# Exploring a nanobody interface with prephenate dehydrogenase

The target was prephenate dehydrogenase from Oceanospirillales, although the sequence used may represent only one domain of the protein.

Target sequence: MSEMTEAGISQATRQAVVDKLTDNMKQLYPLAQRADEELEMLKKQNKGKFSAIFQTGSPFAAESDRFLPYMVEAANELTALLKIDDEDFKPQLQELMQKIQLLHQVLQKFHAVTDEEAAQASSN

The starting binder was a nanobody (VHH) of 115 residues: EVQLVESGGGLVQAGESLRLSCAASGSEVFVQLMGWYRQPPGKQREGVAAITFIGMEFYAESVKGRFAISKANAKNTVYLQMNSLRPEDTAVYYCKVLVNNHFYWGQGTQVTVSS

In silico complex, binder last:
């Protein structure tokens, strides 16, 4: 009898999903960490507008003008997938993947804008 | 309010090792993320390594394979094992933690690596 014949979603399947998403977050983390350092520098210089990265209505519960709190929210939910009831697993996984995708999209835009501004200041 | 106590810095020769520690304390402290940053002389501060509550580890490329981060959850303490130290690792090392979605910094500990 395979592990897939146990009721709902096996722990092996849950662990495989968690491992894949963990690898994804490990790739995303340096982008978030660098963005937060840039934001911290700009705040010390009294430059820029600092509102929450994700506004009310986003999938995130956290409200922060930094990226790493959102990365941690996603990491905590990753762990919860190992223990959540079978009926909640797919909806929770879908929400988590939405959060990771949003982080990826916003971090890509942040770095594209920040890199462009740095290049322009350097050439002037 | 969160208080951070860093220790383990010092002067060593290239190729030697040091172990940094950072203990977080306060009235009710659940540490979401613990990490190490460093500021080399005359340079911007940079991230070194971090570990989440669930044990997910992150490293800067410059230290991968030489540095190892770990934690002791019962003590709210993070460790940085620094092996094969090089003169370019000379910096003030800062602990940074995320508690209740707020960041707290340690005071820094000097690490000096001579040739």

The site was mostly helical. One stretch of the target, from Thr22 to Lys44, presented Lys26, Tyr29, Gln33 and the acidic Asp36, Glu37 and Glu40. Another offered the nonpolar Leu68, Pro69, Val72 and Ala75, followed by Asn76 and Thr79, with Arg66 in a loop nearby.

All structures and outcomes here were computed, and none was checked by experiment. Residues are numbered sequentially along each chain, without an antibody numbering scheme. Every mutation was made in the binder, and each variant was compared with the current lead, the best design up to that point.

## The aromatic and aliphatic side chains of CDR2 and CDR3

The first variant, F58M, was expected to be a weaker binder than the starting design. In CDR2, Phe58 had rested against the target's Lys26 and Tyr29, whereas with methionine the complex could not be modelled reliably. A flat ring can lie against both a tyrosine and the hydrocarbon stem of a lysine, and a flexible chain may have been a poor substitute despite being hydrophobic.

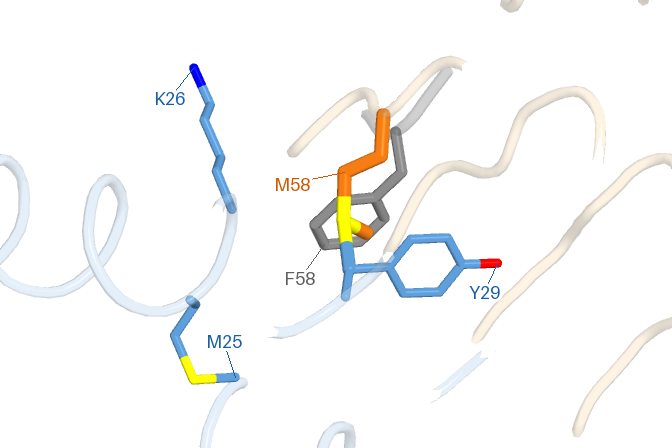
F58M beside target Met25, Lys26 and Tyr29, with the old side chain in gray, the new one in orange and target residues in blue, as in all the close-ups. Each close-up shows one of several predicted models, with close polar atoms joined by dashes; the text counts only contacts that most of the models share.

In CDR3, L98R lowered the predicted affinity. Leu98 had touched the target's Pro69 and Val72, and the arginine variant had no dependable placement. Those nonpolar neighbours offered nothing to balance a charge, and arginine is also considerably longer than leucine.

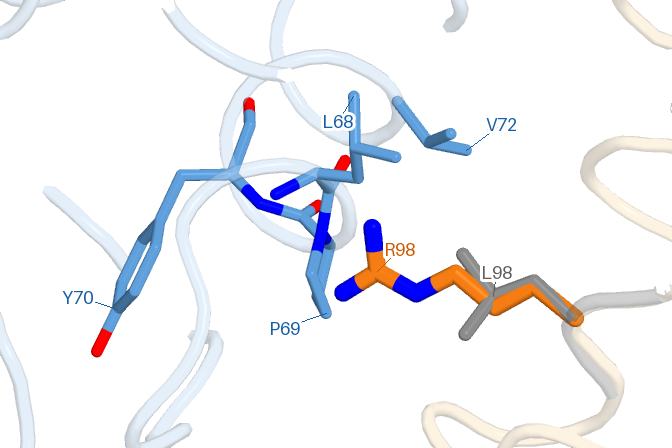
L98R near target Leu68, Pro69, Tyr70 and Val72, with the variant laid onto the earlier design's pose.

L98F kept that position hydrophobic, and it too was expected to bind more weakly. No trustworthy pose emerged to show whether the ring could take over leucine's contacts with target Pro69 and Val72. Charge alone therefore could not explain both results, and limited room for a larger side chain was a plausible common cause.

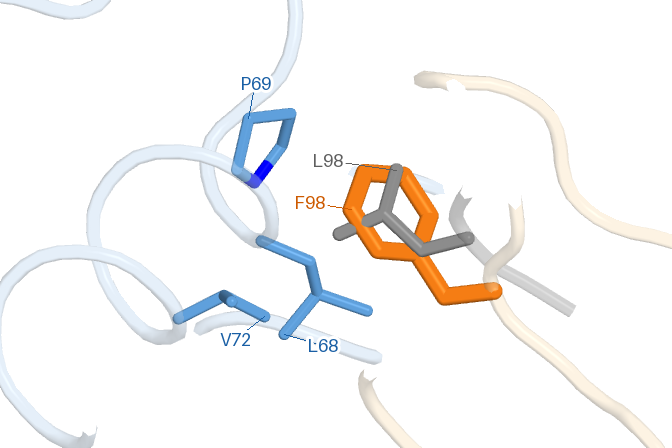
L98F with target Leu68, Pro69 and Val72.

Back in CDR2, E57Y left the predicted affinity essentially unchanged, and it was not kept. Glu57 had only grazed the target's Lys26, and tyrosine did the same. Exchanging an acid for an aromatic ring apparently mattered little at a position so loosely engaged.

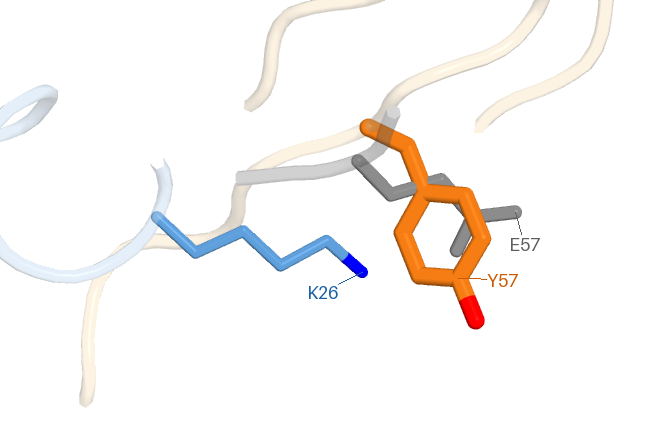
E57Y next to target Lys26.

The variant F103W was expected to be a weaker binder. Phe103, in CDR3, had lain against the target's Arg66, Leu68 and Pro69, but with tryptophan the binding geometry became uncertain. The larger double ring may have fitted poorly where the loop met the helix.

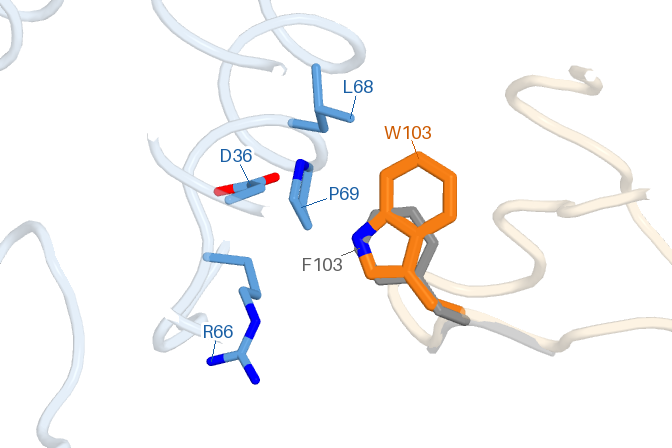
F103W among target Asp36, Arg66, Leu68 and Pro69, with the variant superimposed on the earlier design's pose.

Predicted affinity also fell with F103L. Leucine is nonpolar but smaller and branched, and no reliable complex formed to replace the ring's contacts with target Arg66, Leu68 and Pro69. Hydrophobic character alone did not seem sufficient in this design.

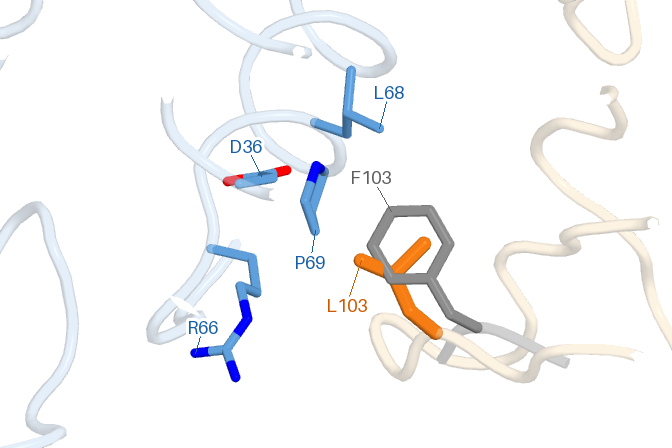
F103L with target Asp36, Arg66, Leu68 and Pro69.

Trimming the side chain to a methyl group with F103A gave another variant expected to bind more weakly. Alanine could hardly span the surface that Phe103 had covered, although the pose was too uncertain to show what happened there.

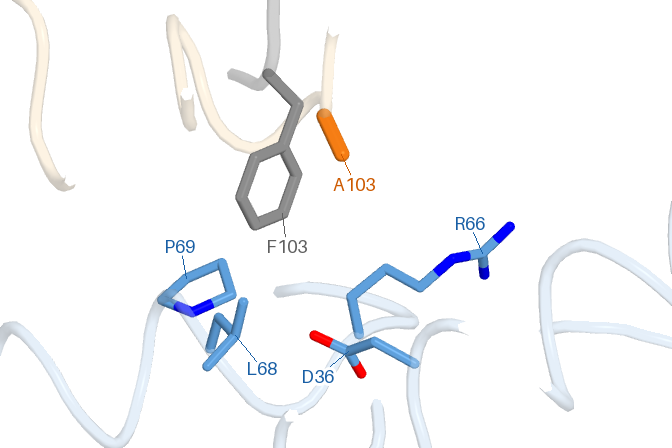
F103A and the surrounding target residues Asp36, Arg66, Leu68 and Pro69.

With F103D, predicted affinity was again lower. An aspartate might in principle pair with the target's Arg66, but it would also bring a negative charge near target Asp36 and the nonpolar Leu68. The model gave no credible arrangement in which to weigh those effects.

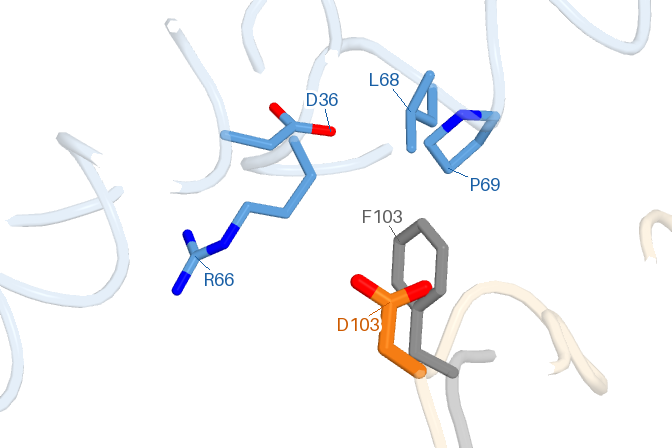
F103D in the vicinity of target Asp36, Arg66, Leu68 and Pro69.

## CDR2 along the target helices

F58V was expected to be a weaker binder than the starting design, which was still the current lead. As with methionine, the contacts with target Lys26 and Tyr29 gave way to an unreliable pose. Short, branched valine probably lacked both the reach and the flat face of phenylalanine.

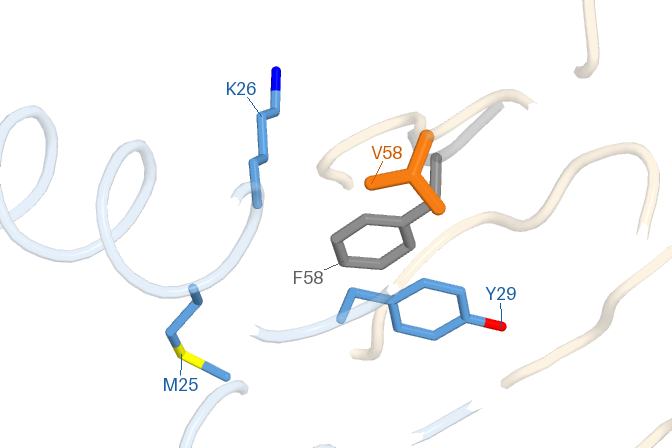
F58V by target Met25, Lys26 and Tyr29, with the variant placed on the earlier design's pose.

F53N raised the predicted affinity by a large margin and became the current lead. Phe53 had made no consistent contact with the target, whereas Asn53 formed a hydrogen bond to the target's Asn76. Amide side chains can both donate and accept hydrogen bonds, which makes them natural partners. The gain plausibly came from that pairing, though removing an unengaged bulky ring may also have helped.

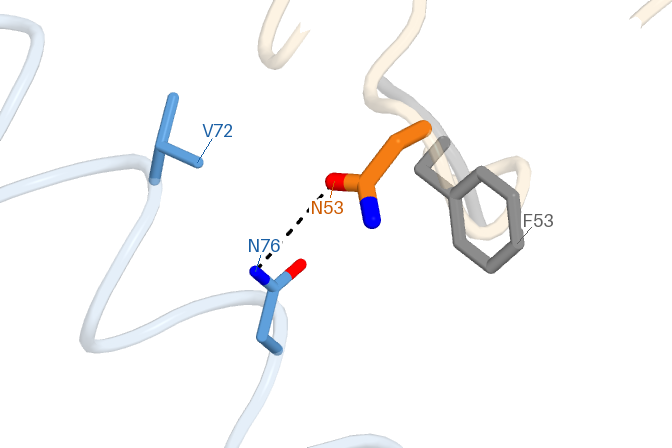
F53N with target Val72 and Asn76.

Added to this new lead, F58I gave a much lower predicted affinity. Phe58 had still been lying against target Lys26 and Tyr29, and isoleucine left the complex without a well-defined pose. Methionine, valine and isoleucine had all fallen short, suggesting that this spot needed the shape of the ring.

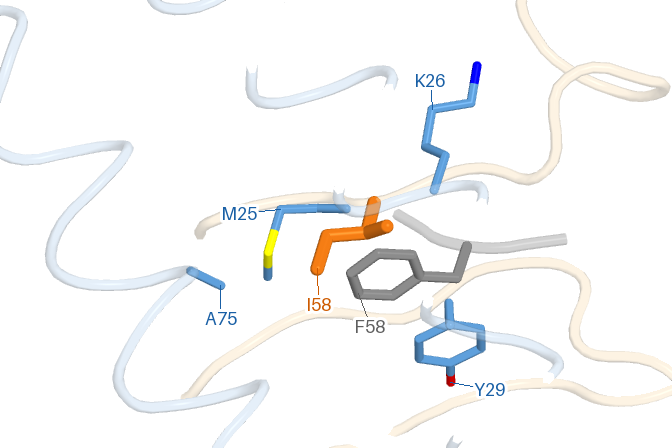
F58I near target Met25, Lys26, Tyr29 and Ala75.

## CDR3 beside the target's loop and acidic patch

N101Q made no appreciable difference to predicted affinity and was set aside. Asn101 had touched the target's Pro69, while the longer glutamine only brushed Ala62 and Glu63 in the target. The Pro69 contact at this position therefore seemed to contribute little.

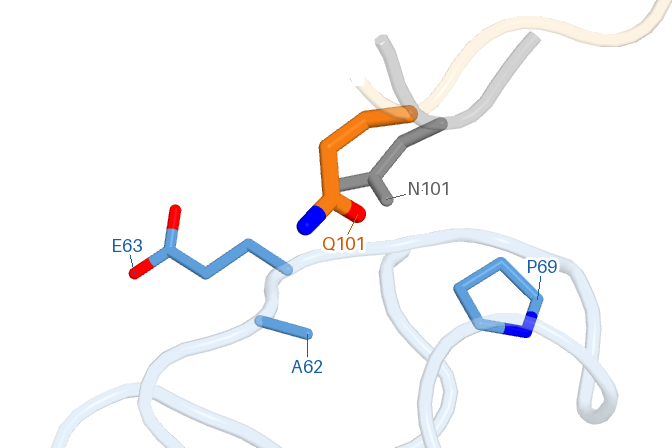
N101Q with target Ala62, Glu63 and Pro69.

The F103M variant was expected to be a weaker binder. Methionine kept the contact with target Leu68 but gave up those with Arg66 and Pro69, and the binder's Leu33 also lost touch with Leu68. The flexible chain appeared to reproduce only part of the ring's fit.

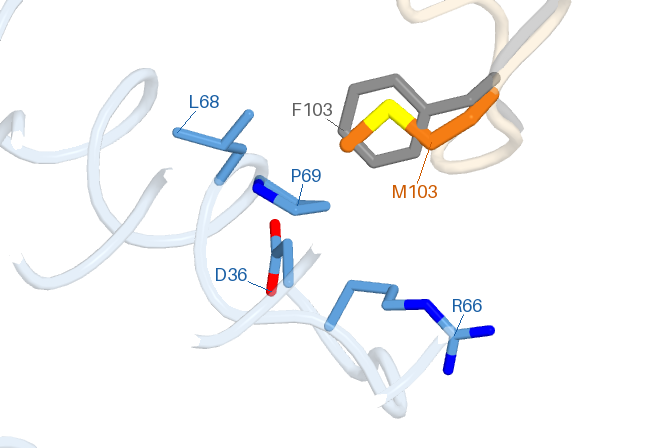
F103M alongside target Asp36, Arg66, Leu68 and Pro69.

For F103S, predicted affinity stayed about level with the current lead, which retained Phe103. Serine made no lasting contact with the target, so the ring's interactions with Arg66, Leu68 and Pro69 disappeared at no evident cost. Asn53 may have made the interface more tolerant than it was when alanine was tried, but methionine had fared worse with Asn53 present too. The contacts did not explain this difference, and Phe103 could not be called indispensable.

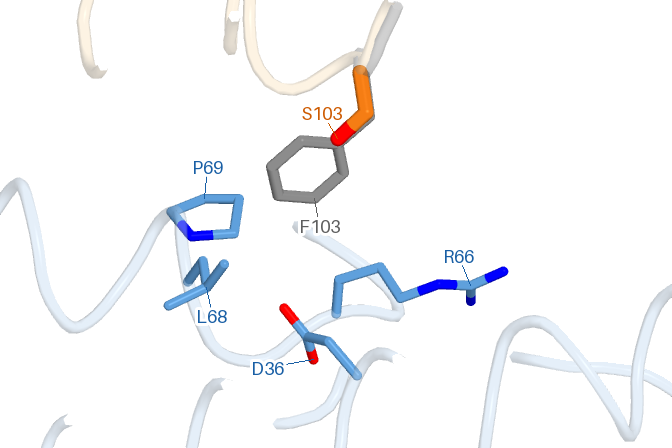
F103S shown with target Asp36, Arg66, Leu68 and Pro69.

K96T was expected to bind about as well as the current lead and was not carried forward. Lys96 had formed a salt bridge with the target's Glu37, while threonine made no persistent contact. The binder's Leu33 also lost target Leu68, and its Phe103 lost Arg66 and Pro69. Salt bridges near solvent often bring little net benefit, and the binder's Arg45 may have covered the acidic patch adequately, but the lost contacts did not account for so neutral a result.

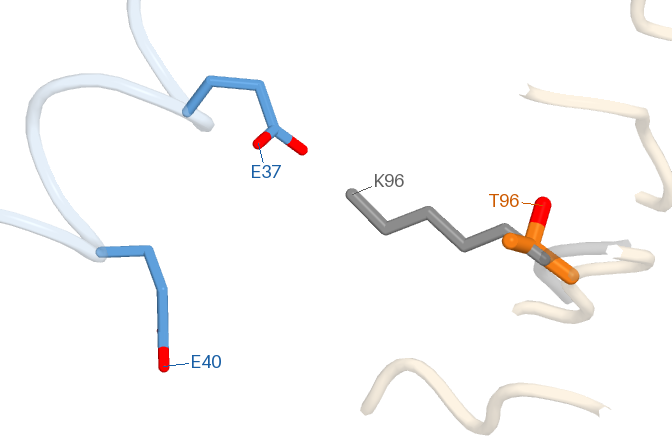
K96T opposite target Glu37 and Glu40.

## CDR1 and CDR2 around the target's Val72 and Tyr29

With T52I, predicted affinity was higher, and this variant became the current lead, carrying Asn53 as well. Thr52 had only skimmed the target's Ala75, whereas Ile52 nestled against both Val72 and Ala75. Isoleucine keeps threonine's branched shape but replaces the hydroxyl with a longer hydrocarbon arm. Better coverage of this nonpolar patch presumably outweighed the accompanying loss of contact between binder Leu33 and target Leu68.

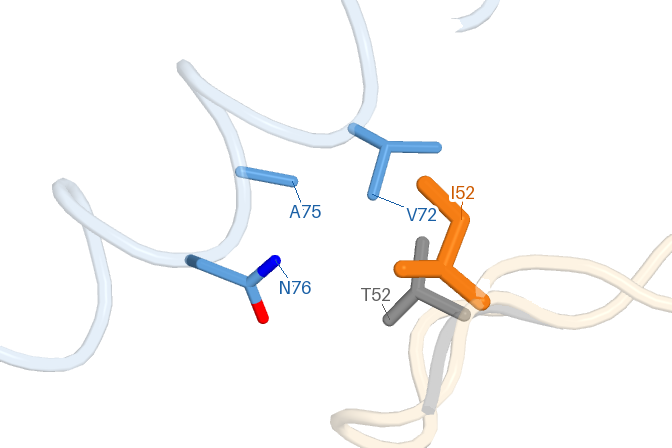
T52I with target Val72, Ala75 and Asn76.

The predicted affinity of I54P was roughly the same as that of the current lead, so Ile54 stayed. Isoleucine had touched the target's Ala75, Asn76 and Thr79, while proline had no stable partner. Elsewhere, binder Leu33 regained target Leu68, binder Tyr37 formed a hydrogen bond to target Gln33, and binder Met56 reached target Leu78, although binder Phe103 lost target Pro69. The rigid proline may have shifted the interface so that gains and losses roughly cancelled.

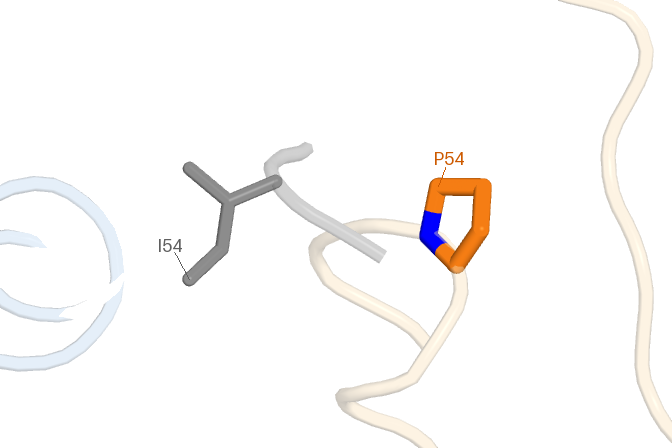
I54P, with the old binder laid onto the new pose and no target residue close enough to be drawn.

In CDR1, L33F produced a variant expected to be a weaker binder. Leu33 had touched the target's Val72, while the ring met Tyr29 and Leu68 instead. Binder Ile54 lost its contact with target Asn76, and target Glu40 lost both its salt bridge with binder Lys96 and its hydrogen bond with binder Trp105. The extra bulk probably nudged the nanobody out of position, at a cost greater than its new contacts were worth.

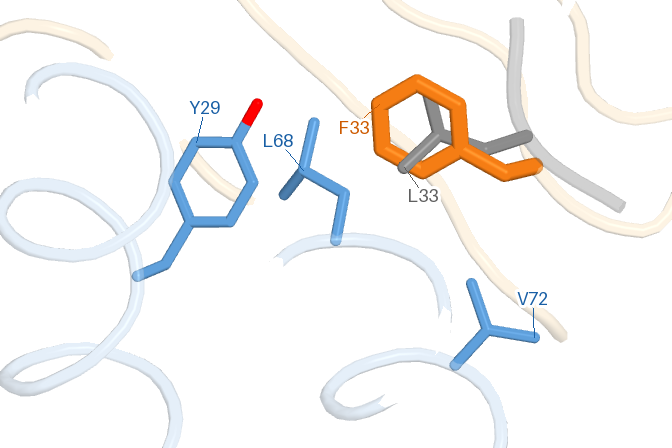
L33F among target Tyr29, Leu68 and Val72.

A50L was expected to be a far weaker binder. Ala50 had sat against the target's Tyr29, but leucine contacted Gln33 instead, and the binder's Ile52 lost both Val72 and Ala75 on the target. The small methyl group had probably allowed CDR2 to approach closely, and a larger side chain may have wedged it away.

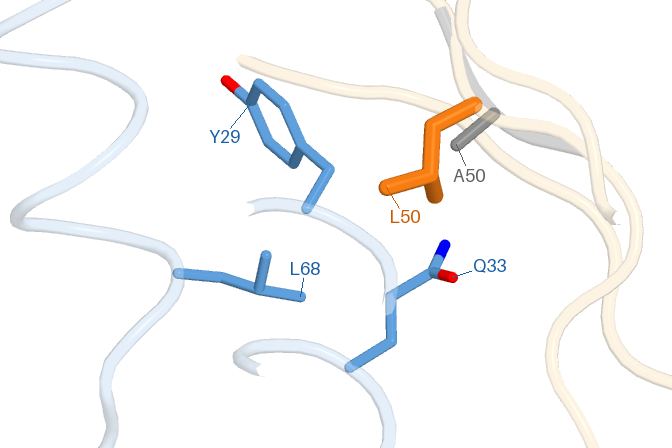
A50L with target Tyr29, Gln33 and Leu68.

## The assembled interface

The best design overall carried F53N and T52I. Its predicted affinity was far higher than that of the starting nanobody, and its interface was modelled with confidence.

Final sequence: EVQLVESGGGLVQAGESLRLSCAASGSEVFVQLMGWYRQPPGKQREGVAAIINIGMEFYAESVKGRFAISKANAKNTVYLQMNSLRPEDTAVYYCKVLVNNHFYWGQGTQVTVSS

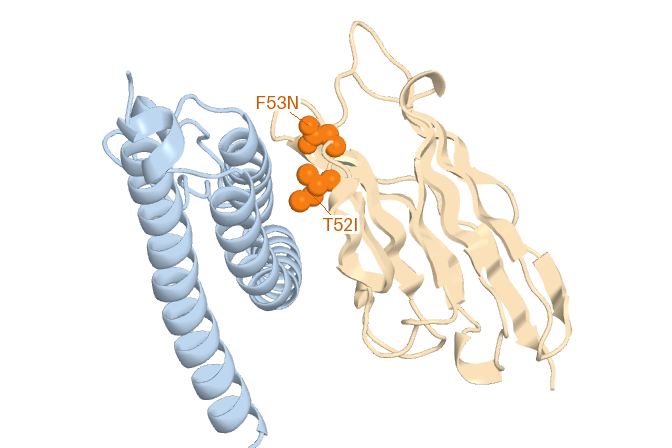
The whole final complex, with the target in pale blue, the binder in pale orange and the side chains that differ from the start as orange spheres.

## What this target wanted from a binder

The predictions favored a CDR2 matched closely to the helical surface. That meant a branched hydrophobic side chain at binder position 52 against target Val72 and Ala75, and an amide at 53 to hydrogen-bond with target Asn76. They also favored a small residue at 50 against target Tyr29, and phenylalanine at 58 across target Lys26 and Tyr29. Leucine was preferred over the larger replacements tried at 33 and 98, beside the target's Val72 and Pro69.

Phenylalanine remained a sensible choice at binder position 103, facing target Arg66, Leu68 and Pro69, although serine matched it once Asn53 was present. The binder's Arg45, Lys96 and Trp105 complemented the target's acidic patch at Glu37 and Glu40, but Lys96 proved replaceable and the other two were never varied. Binder positions 54, 57 and 101 each tolerated the one substitution tried.

The changes the predictions argued against were added bulk at binder positions 33, 50 and 98, aliphatic replacements for the ring at 58, and most substitutions at 103. The computed gains came where a side chain with little or no contact was exchanged for one that suited the neighbouring target surface.